# Antibody substitutions against the J domain of mouse DnaJ homolog subfamily C member 30

An arginine directly after the His-Pro-Asp motif marked the site examined on the J domain of mouse mitochondrial DnaJ homolog subfamily C member 30. All structures and outcomes described here were predicted by computation, and none was measured.

Target sequence: ALYELLGVPSTATQAQIKAAYYRQSFLYHPDRNPGSAEAAERFTRVSEAYLVLGSTILRRKYDRGL

Starting antibody Fv: VH: EVQLVESGGGLVQPGGSLRLSCAASGFTFSKYAMNWVRQAPGKGLEWVSYIFNSDGMTYYADSVKGRFTISRDNAKNSLYLQMNSLRAEDTAVYYCARGSRYRSSRGSGDAFEYWGQGTLVTVSS VL: DIVMTQSPLSLPVTPGEPASISCRSSQSLRLSKNRIYLDWYLQKPGQSPQLLIYLASNRASGVPDRFSGSGSGTDFTLKISRVEAEDVGVYYCMQGYTLFTFGQGTRLEIK

This is the structural model for those sequences.
């Protein structure tokens, strides 16, 4: 689930979602983790989760399908 | 020879703005993440801001978030820090520091291997 | 936020003797076996900081082998096997796990 990928509860505010994305995108950034397929996959999945949960419109749609 | 040269420091009143520059030479600037780090007179080091080269993502210390903007111009080999709503506690020497190399497993990782000489910003009435 | 605590804050040393500086983080800096986000810097009097150790234990280019770093989780140590006069300055640890935070610094001086 997207909330679990970011490590936030489904009740998280947009600010908390942005902060979680901020921390994880920094930690797993490919420039900081050269040669790590694990970090690259984590970065991709975190980024995809944020594309949905970081948008109030897309988040509302996602939450309806839970 | 890797060189980083900061400029644009000076005296400014609280609430004012200032733009710092860092001119880079001796390496392929576009392949490295870049940092600003500051040091208040007689105090320790404080990281301020970071910008990745590969996607241009930016990061800020909480103390400057919303007031400072890091940017880069790879064509000019230059890093910038736009500082708005300046406060007395922003008084410091500001250093430009080279971060990680994009997609390289060589060297110091994301450590700050090269630093400029610093430029002094004084925020005072 | 990760708090970085150095000890001692002041370290007078006799030339030729060993020195040891401790850095403790409020949470683990380890992502994996080889990715421990702890660096050490030296700022000599009147100079910009210079990198000594990255990823806990790797010496930066040009750093003498009398400098060594160790630690793997929350407790880190910088050791100088034989202090020389040129080693005078302030030593900072820095975590890079959650953004960047420096320790408060350890001033090494010749007594």

Numbering is sequential along each chain, and contact partners without a chain label belong to the target. Each mutant was built from and compared with the best design so far, and its substitutions were carried forward only where stated.

## Heavy-chain Asn53Ser and light-chain Leu99Val

This mutant ranked higher and became the best design so far. In CDR-H2, heavy-chain Ser53 hydrogen-bonded to target Asp31, which asparagine had only grazed, suggesting that a short hydroxyl side chain suited the carboxylate. Light-chain Val99 largely withdrew from Phe26, while heavy-chain Met57 settled against Tyr22 and Ser25. Neither substitution was tested alone.

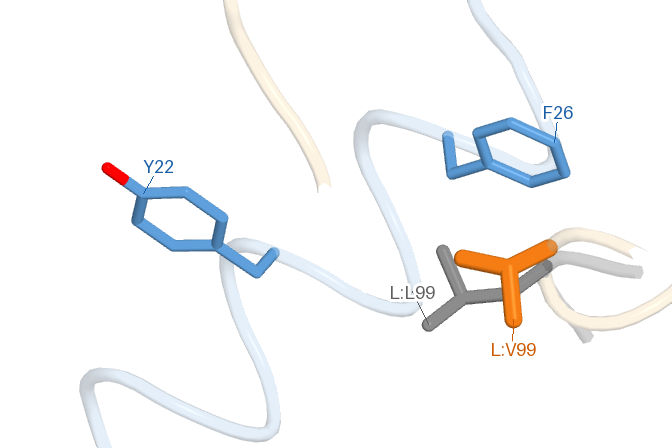
Light-chain Leu99Val is shown near target Tyr22 and Phe26, with the old side chain gray, the new one orange and target residues blue. Throughout, dashed lines are the polar contacts of just the one model drawn; the text goes by what most predictions agree on, which may be fewer bonds.

## Heavy-chain Tyr102Asn and Asp110Gln, light-chain Val99Leu

The ranking stayed about level with these substitutions. In CDR-H3, heavy-chain Gln110 replaced a salt bridge to target Arg32 with a hydrogen bond, and heavy-chain Asn102 scarcely reached Asp31. Light-chain Leu99 restored packing against Phe26, possibly offsetting those losses.

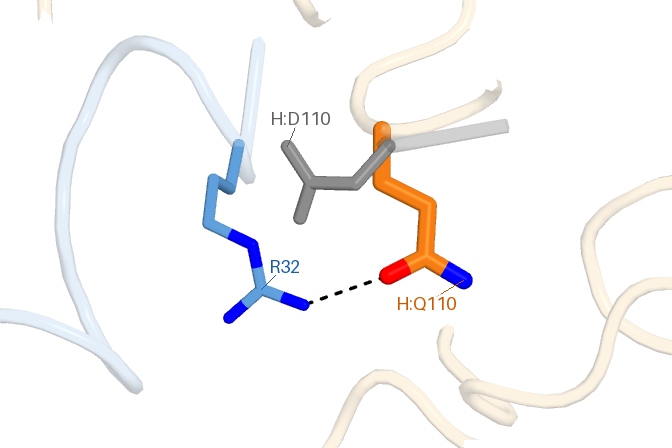
Heavy-chain Asp110Gln is shown beside target Arg32.

## Heavy-chain Phe52His and Ser53Met

This pair came out far behind in the prediction. Heavy-chain Phe52 had lain against target Phe26, His29, Asp31 and Arg32; histidine hydrogen-bonded to His29 and Asp31 but packed only against His29. Methionine lost the serine's hydrogen bond to Asp31. The new polar contacts apparently could not replace the broad ring packing and the hydroxyl.

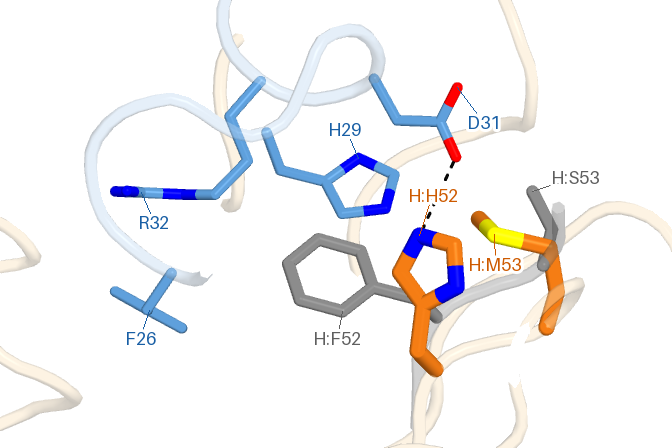
Heavy-chain Phe52His and Ser53Met are shown with target Phe26, His29, Asp31 and Arg32.

## Heavy-chain Tyr59Ser and Tyr102Pro, light-chain Gly96Lys

The modelled interface deteriorated sharply. Heavy-chain Tyr59 had packed against target Tyr22 and Phe26 and hydrogen-bonded to their backbone, whereas serine, presumably too short, made no stable contact. Heavy-chain Pro102 gave up packing on Asp31. Light-chain Lys96 kept its backbone hydrogen bond to Arg32 but may have brought like charges together.

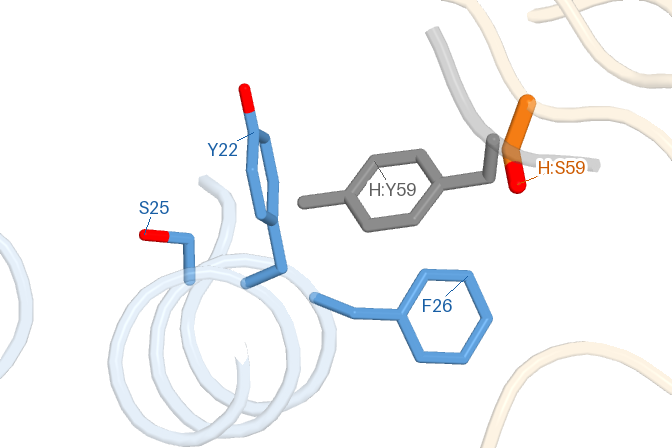
Heavy-chain Tyr59Ser is shown with target Tyr22, Ser25 and Phe26.

## Heavy-chain Ser53Thr and Tyr59Trp

Together these were predicted to impair binding. Heavy-chain Thr53 and neighbouring heavy-chain Ser54 both lost hydrogen bonding to target Asp31, perhaps because the added methyl crowded the loop. Tryptophan extended the packing to Ser25 but lost the bond to the Phe26 backbone.

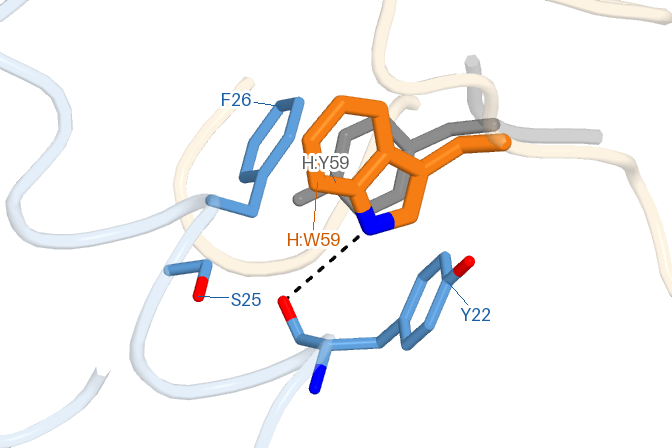
Heavy-chain Tyr59Trp is shown with target Tyr22, Ser25 and Phe26.

## Heavy-chain Ser53Leu and Thr58Ile

The mutant ranked lower. Lacking a hydroxyl, heavy-chain Leu53 bonded to target Asp31 only through its backbone. Heavy-chain position 58 merely brushed Tyr22 before and after, so the missing hydroxyl was a plausible, though unisolated, cause.

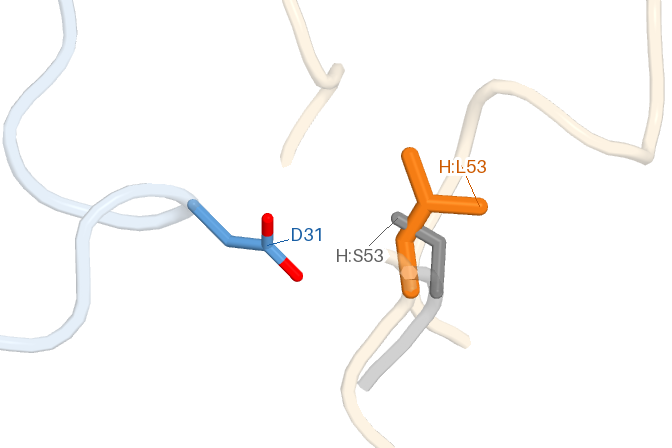
Heavy-chain Ser53Leu is shown beside target Asp31.

## Light-chain Arg35Lys, Gly96Glu and Thr98Asp

These substitutions were predicted to improve binding and were carried forward. In CDR-L3, light-chain Glu96 added a salt bridge to target Arg32, and light-chain Asp98 lay against Arg23, so acidic groups may have complemented both arginines. In CDR-L1, light-chain Lys35 hydrogen-bonded to Asn33 instead of the Arg32 backbone. Light-chain Tyr37 lost its contacts with Arg32 and Asn33.

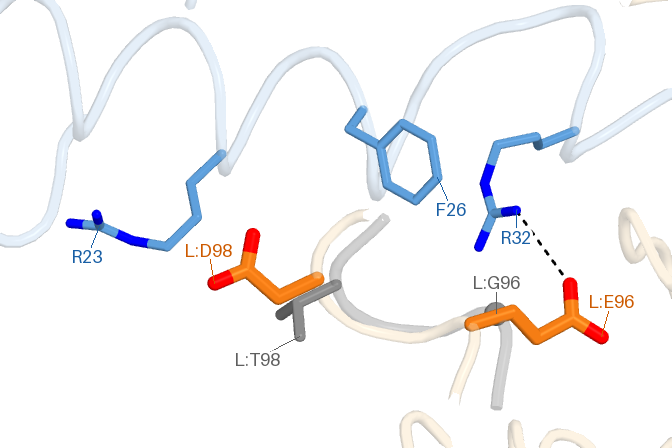
Light-chain Gly96Glu and Thr98Asp are shown with target Arg23, Phe26 and Arg32.

## Light-chain Glu96Gly and Tyr97Leu

This combination was expected to hurt. Glycine kept the backbone hydrogen bond to target Arg32 but removed the salt bridge, while leucine still packed against Leu27. Light-chain contacts from Lys35 to target Asn33, Tyr37 to target Leu27 and Asp98 to target Arg23 also vanished, suggesting a wider loosening.

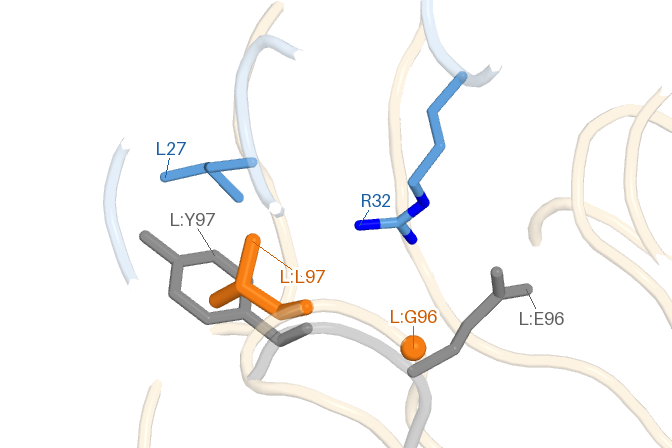
Light-chain Tyr97Leu and Glu96Gly are shown with target Leu27 and Arg32.

## Light-chain Lys35Arg, Ile36Thr and Val99Gly

The prediction placed this mutant behind. Light-chain Arg35 bonded to target Asn33 and the Arg32 backbone, while light-chain position 36 remained without stable contact. Glycine surrendered the packing that valine by then made against Phe26, which may have left that ring less covered.

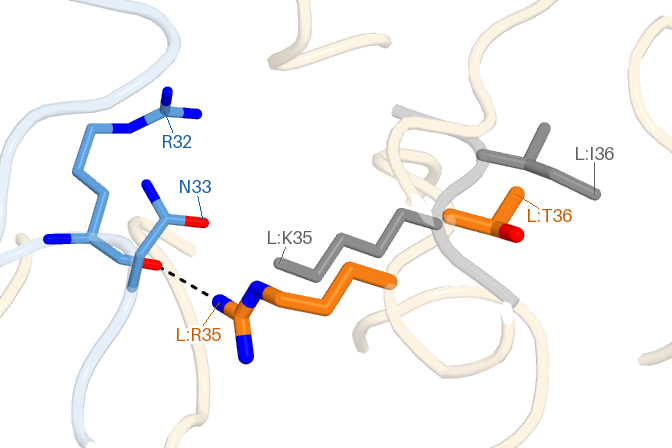
Light-chain Lys35Arg and Ile36Thr are shown with target Arg32 and Asn33.

## Heavy-chain Phe52Met and Tyr59His, light-chain Phe100His

This mutant ranked far lower. It could not be placed reliably on the target, so its new contacts were unknown. All the replaced rings had rested against target Phe26, and disrupting that aromatic enclosure was a possible explanation.

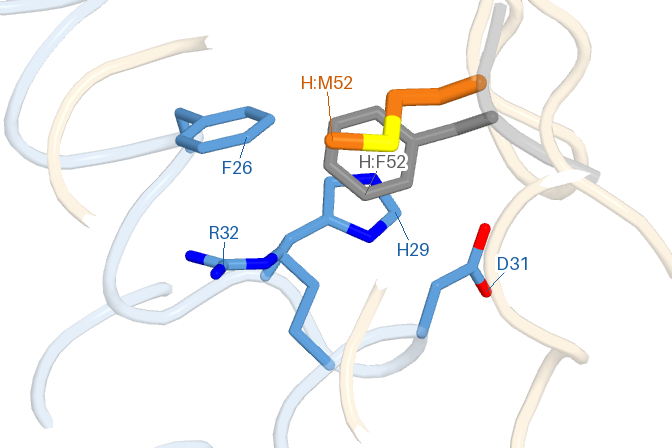
Heavy-chain Phe52Met is shown with target Phe26, His29, Asp31 and Arg32.

## Heavy-chain Phe52Tyr and Ser54Gly

The pair was predicted to impair binding severely. Tyrosine retained the ring's packing and added a hydrogen bond to the target Phe26 backbone. Glycine, however, lost the serine's backbone and side-chain bonds to Asp31. That loss, greater loop flexibility or the cost of burying the tyrosine hydroxyl could have been responsible.

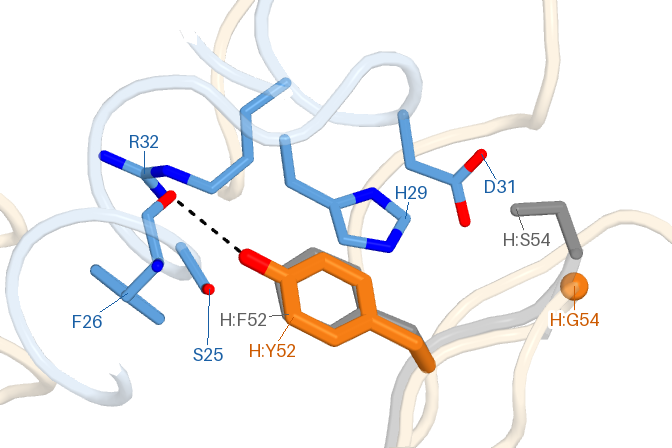
Heavy-chain Phe52Tyr and Ser54Gly are shown with target Phe26, His29, Asp31 and Arg32.

## Heavy-chain Met57Arg, light-chain Asp98Gln and Val99Leu

Here the modelled interface deteriorated. Heavy-chain Arg57 traded methionine's packing across target Tyr21, Tyr22 and Ser25 for a hydrogen bond to Tyr21, and heavy-chain Tyr59 lost its bonds to the target backbone. This helix face may prefer a nonpolar partner. Light-chain Gln98 still met Arg23, and light-chain Leu99 reached Tyr22 as well as Phe26.

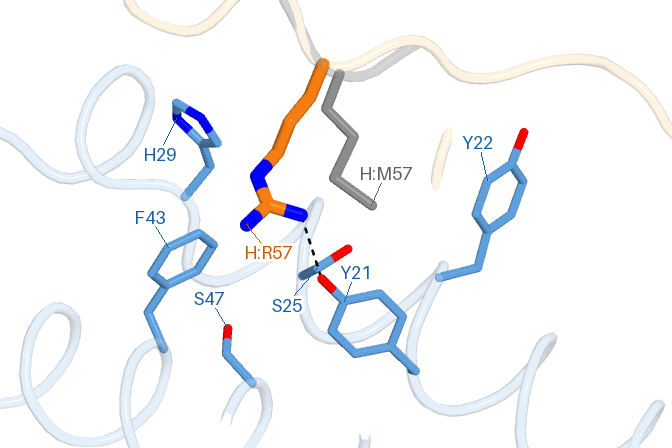
Heavy-chain Met57Arg is shown with target residues including Tyr21, Tyr22 and Ser25.

## Heavy-chain Tyr102Ser and light-chain Tyr97Leu

The prediction was essentially unchanged. Heavy-chain Ser102 hydrogen-bonded to target Asp31 where tyrosine no longer had a stable contact, while light-chain Leu97 only skimmed Leu27. The polar gain may have balanced the lost packing.

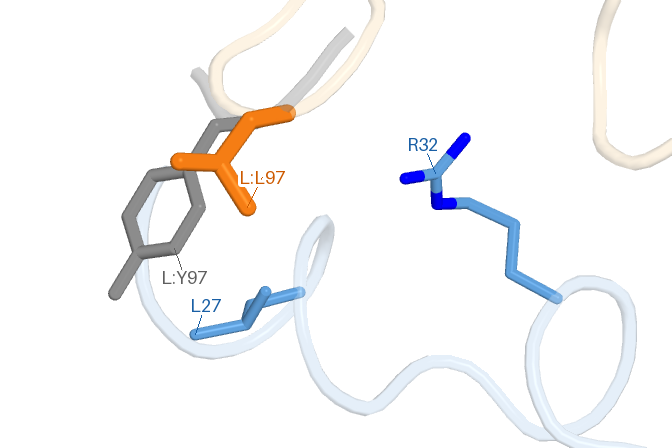
Light-chain Tyr97Leu is shown with target Leu27 and Arg32.

## Light-chain Tyr37Phe and Asp98Glu

These substitutions came out behind in the prediction. Phenylalanine kept the packing against target Leu27 and extended it to Arg32, and glutamate met Arg23 as aspartate had. The contacts did not explain the decline.

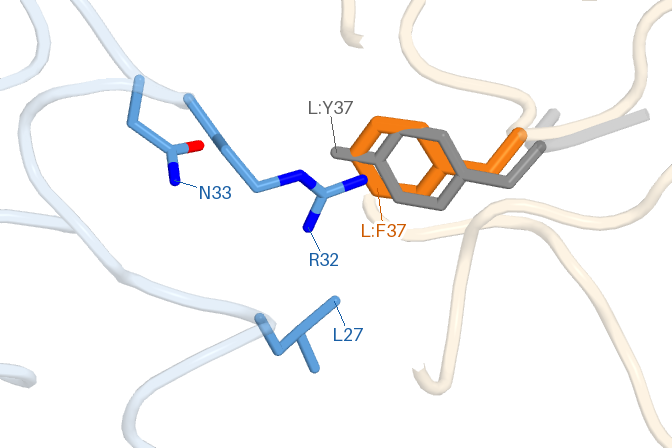
Light-chain Tyr37Phe is shown with target Leu27, Arg32 and Asn33.

## Heavy-chain Asp55Val and light-chain Glu96Asp

This pairing was expected to hurt. Light-chain Asp96 preserved the salt bridge to target Arg32, but heavy-chain Val55 lost the hydrogen bond and packing with His29. Heavy-chain Ser54 also released Asp31, suggesting that a branched hydrophobic residue suited this polar loop poorly.

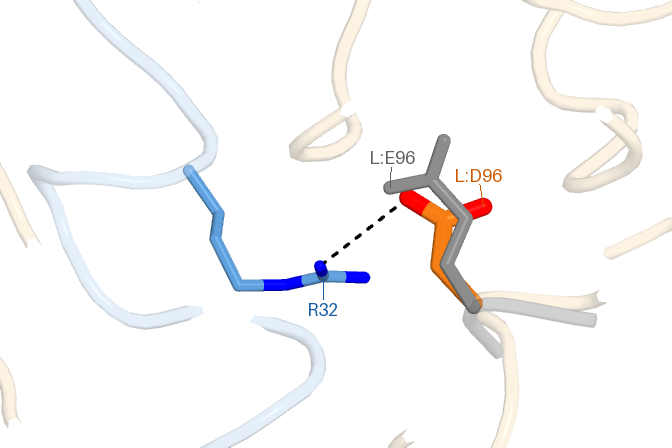
Light-chain Glu96Asp is shown beside target Arg32.

## Heavy-chain Asp55Glu and light-chain Glu96Gly

The mutant came out ahead in the prediction and became the best design so far. Heavy-chain Glu55 lost contact with target His29, light-chain Gly96 gave up the Arg32 salt bridge, and heavy-chain Phe52 and Ser54 released target Phe26 and Asp31, respectively. The only gain was heavy-chain Ser108 against Asn33, so the contacts accounted poorly for the improvement.

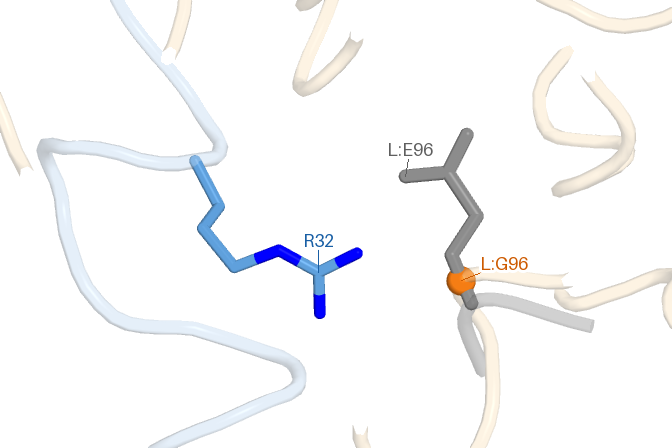
Light-chain Glu96Gly is shown beside target Arg32.

## Heavy-chain Ser53Gly and light-chain Val99Ile

With these substitutions the design ranked far lower. Glycine lost all hydrogen bonding to target Asp31, and CDR-H3 shed contacts with Asn33 and Pro34. These losses apparently outweighed gains such as light-chain Ile99 packing against Phe26.

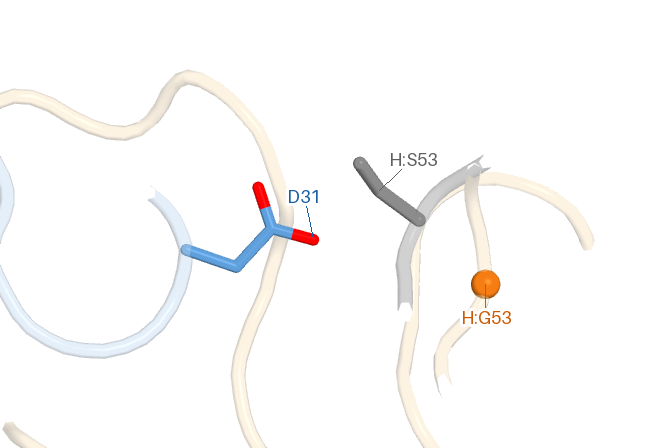
Heavy-chain Ser53Gly is shown beside target Asp31.

## The final design and the target's preferences

The overall best design carried heavy-chain Asn53Ser and Asp55Glu with light-chain Arg35Lys, Thr98Asp and Leu99Val. It ranked far above the start, and its interface was predicted with confidence.

Final sequence: VH: EVQLVESGGGLVQPGGSLRLSCAASGFTFSKYAMNWVRQAPGKGLEWVSYIFSSEGMTYYADSVKGRFTISRDNAKNSLYLQMNSLRAEDTAVYYCARGSRYRSSRGSGDAFEYWGQGTLVTVSS VL: DIVMTQSPLSLPVTPGEPASISCRSSQSLRLSKNKIYLDWYLQKPGQSPQLLIYLASNRASGVPDRFSGSGSGTDFTLKISRVEAEDVGVYYCMQGYDVFTFGQGTRLEIK

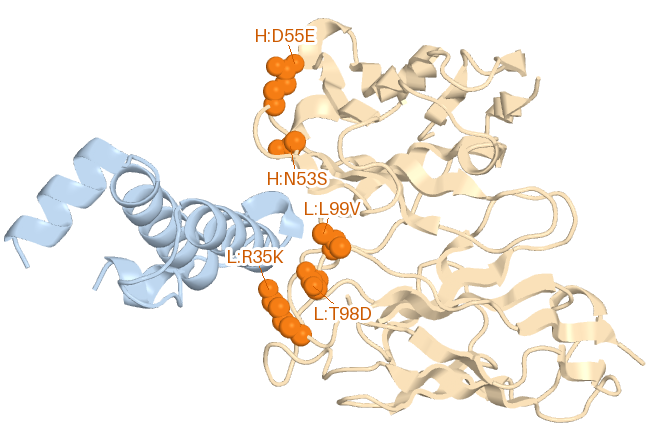
The final complex is shown with the target pale blue, the binder pale orange and side chains that differ from the start as orange spheres.

Because substitutions always came in groups, preferences at single positions remained inferences. Around target Tyr22 and Phe26, the predictions favored aromatic and nonpolar cover from heavy-chain Tyr50, Met57 and Tyr59 and light-chain Phe100. At target His29 and Asp31, they favored the phenyl ring of heavy-chain Phe52 beside small hydroxyl side chains at heavy-chain positions 53 and 54.

Target Arg32 was met by acidic heavy-chain Asp110, the ring of light-chain Tyr37 and the backbone of light-chain position 96, where an additional acid was dispensable in the final design. Light-chain Lys35 supplied a hydrogen bond to target Asn33, and light-chain Leu31 and Tyr97 covered target Leu27.

The predictions disfavored mutants that replaced heavy-chain Phe52 or Tyr59, enlarged heavy-chain Ser53, charged heavy-chain position 57, or put glycine at heavy-chain positions 53 or 54 or light-chain position 99.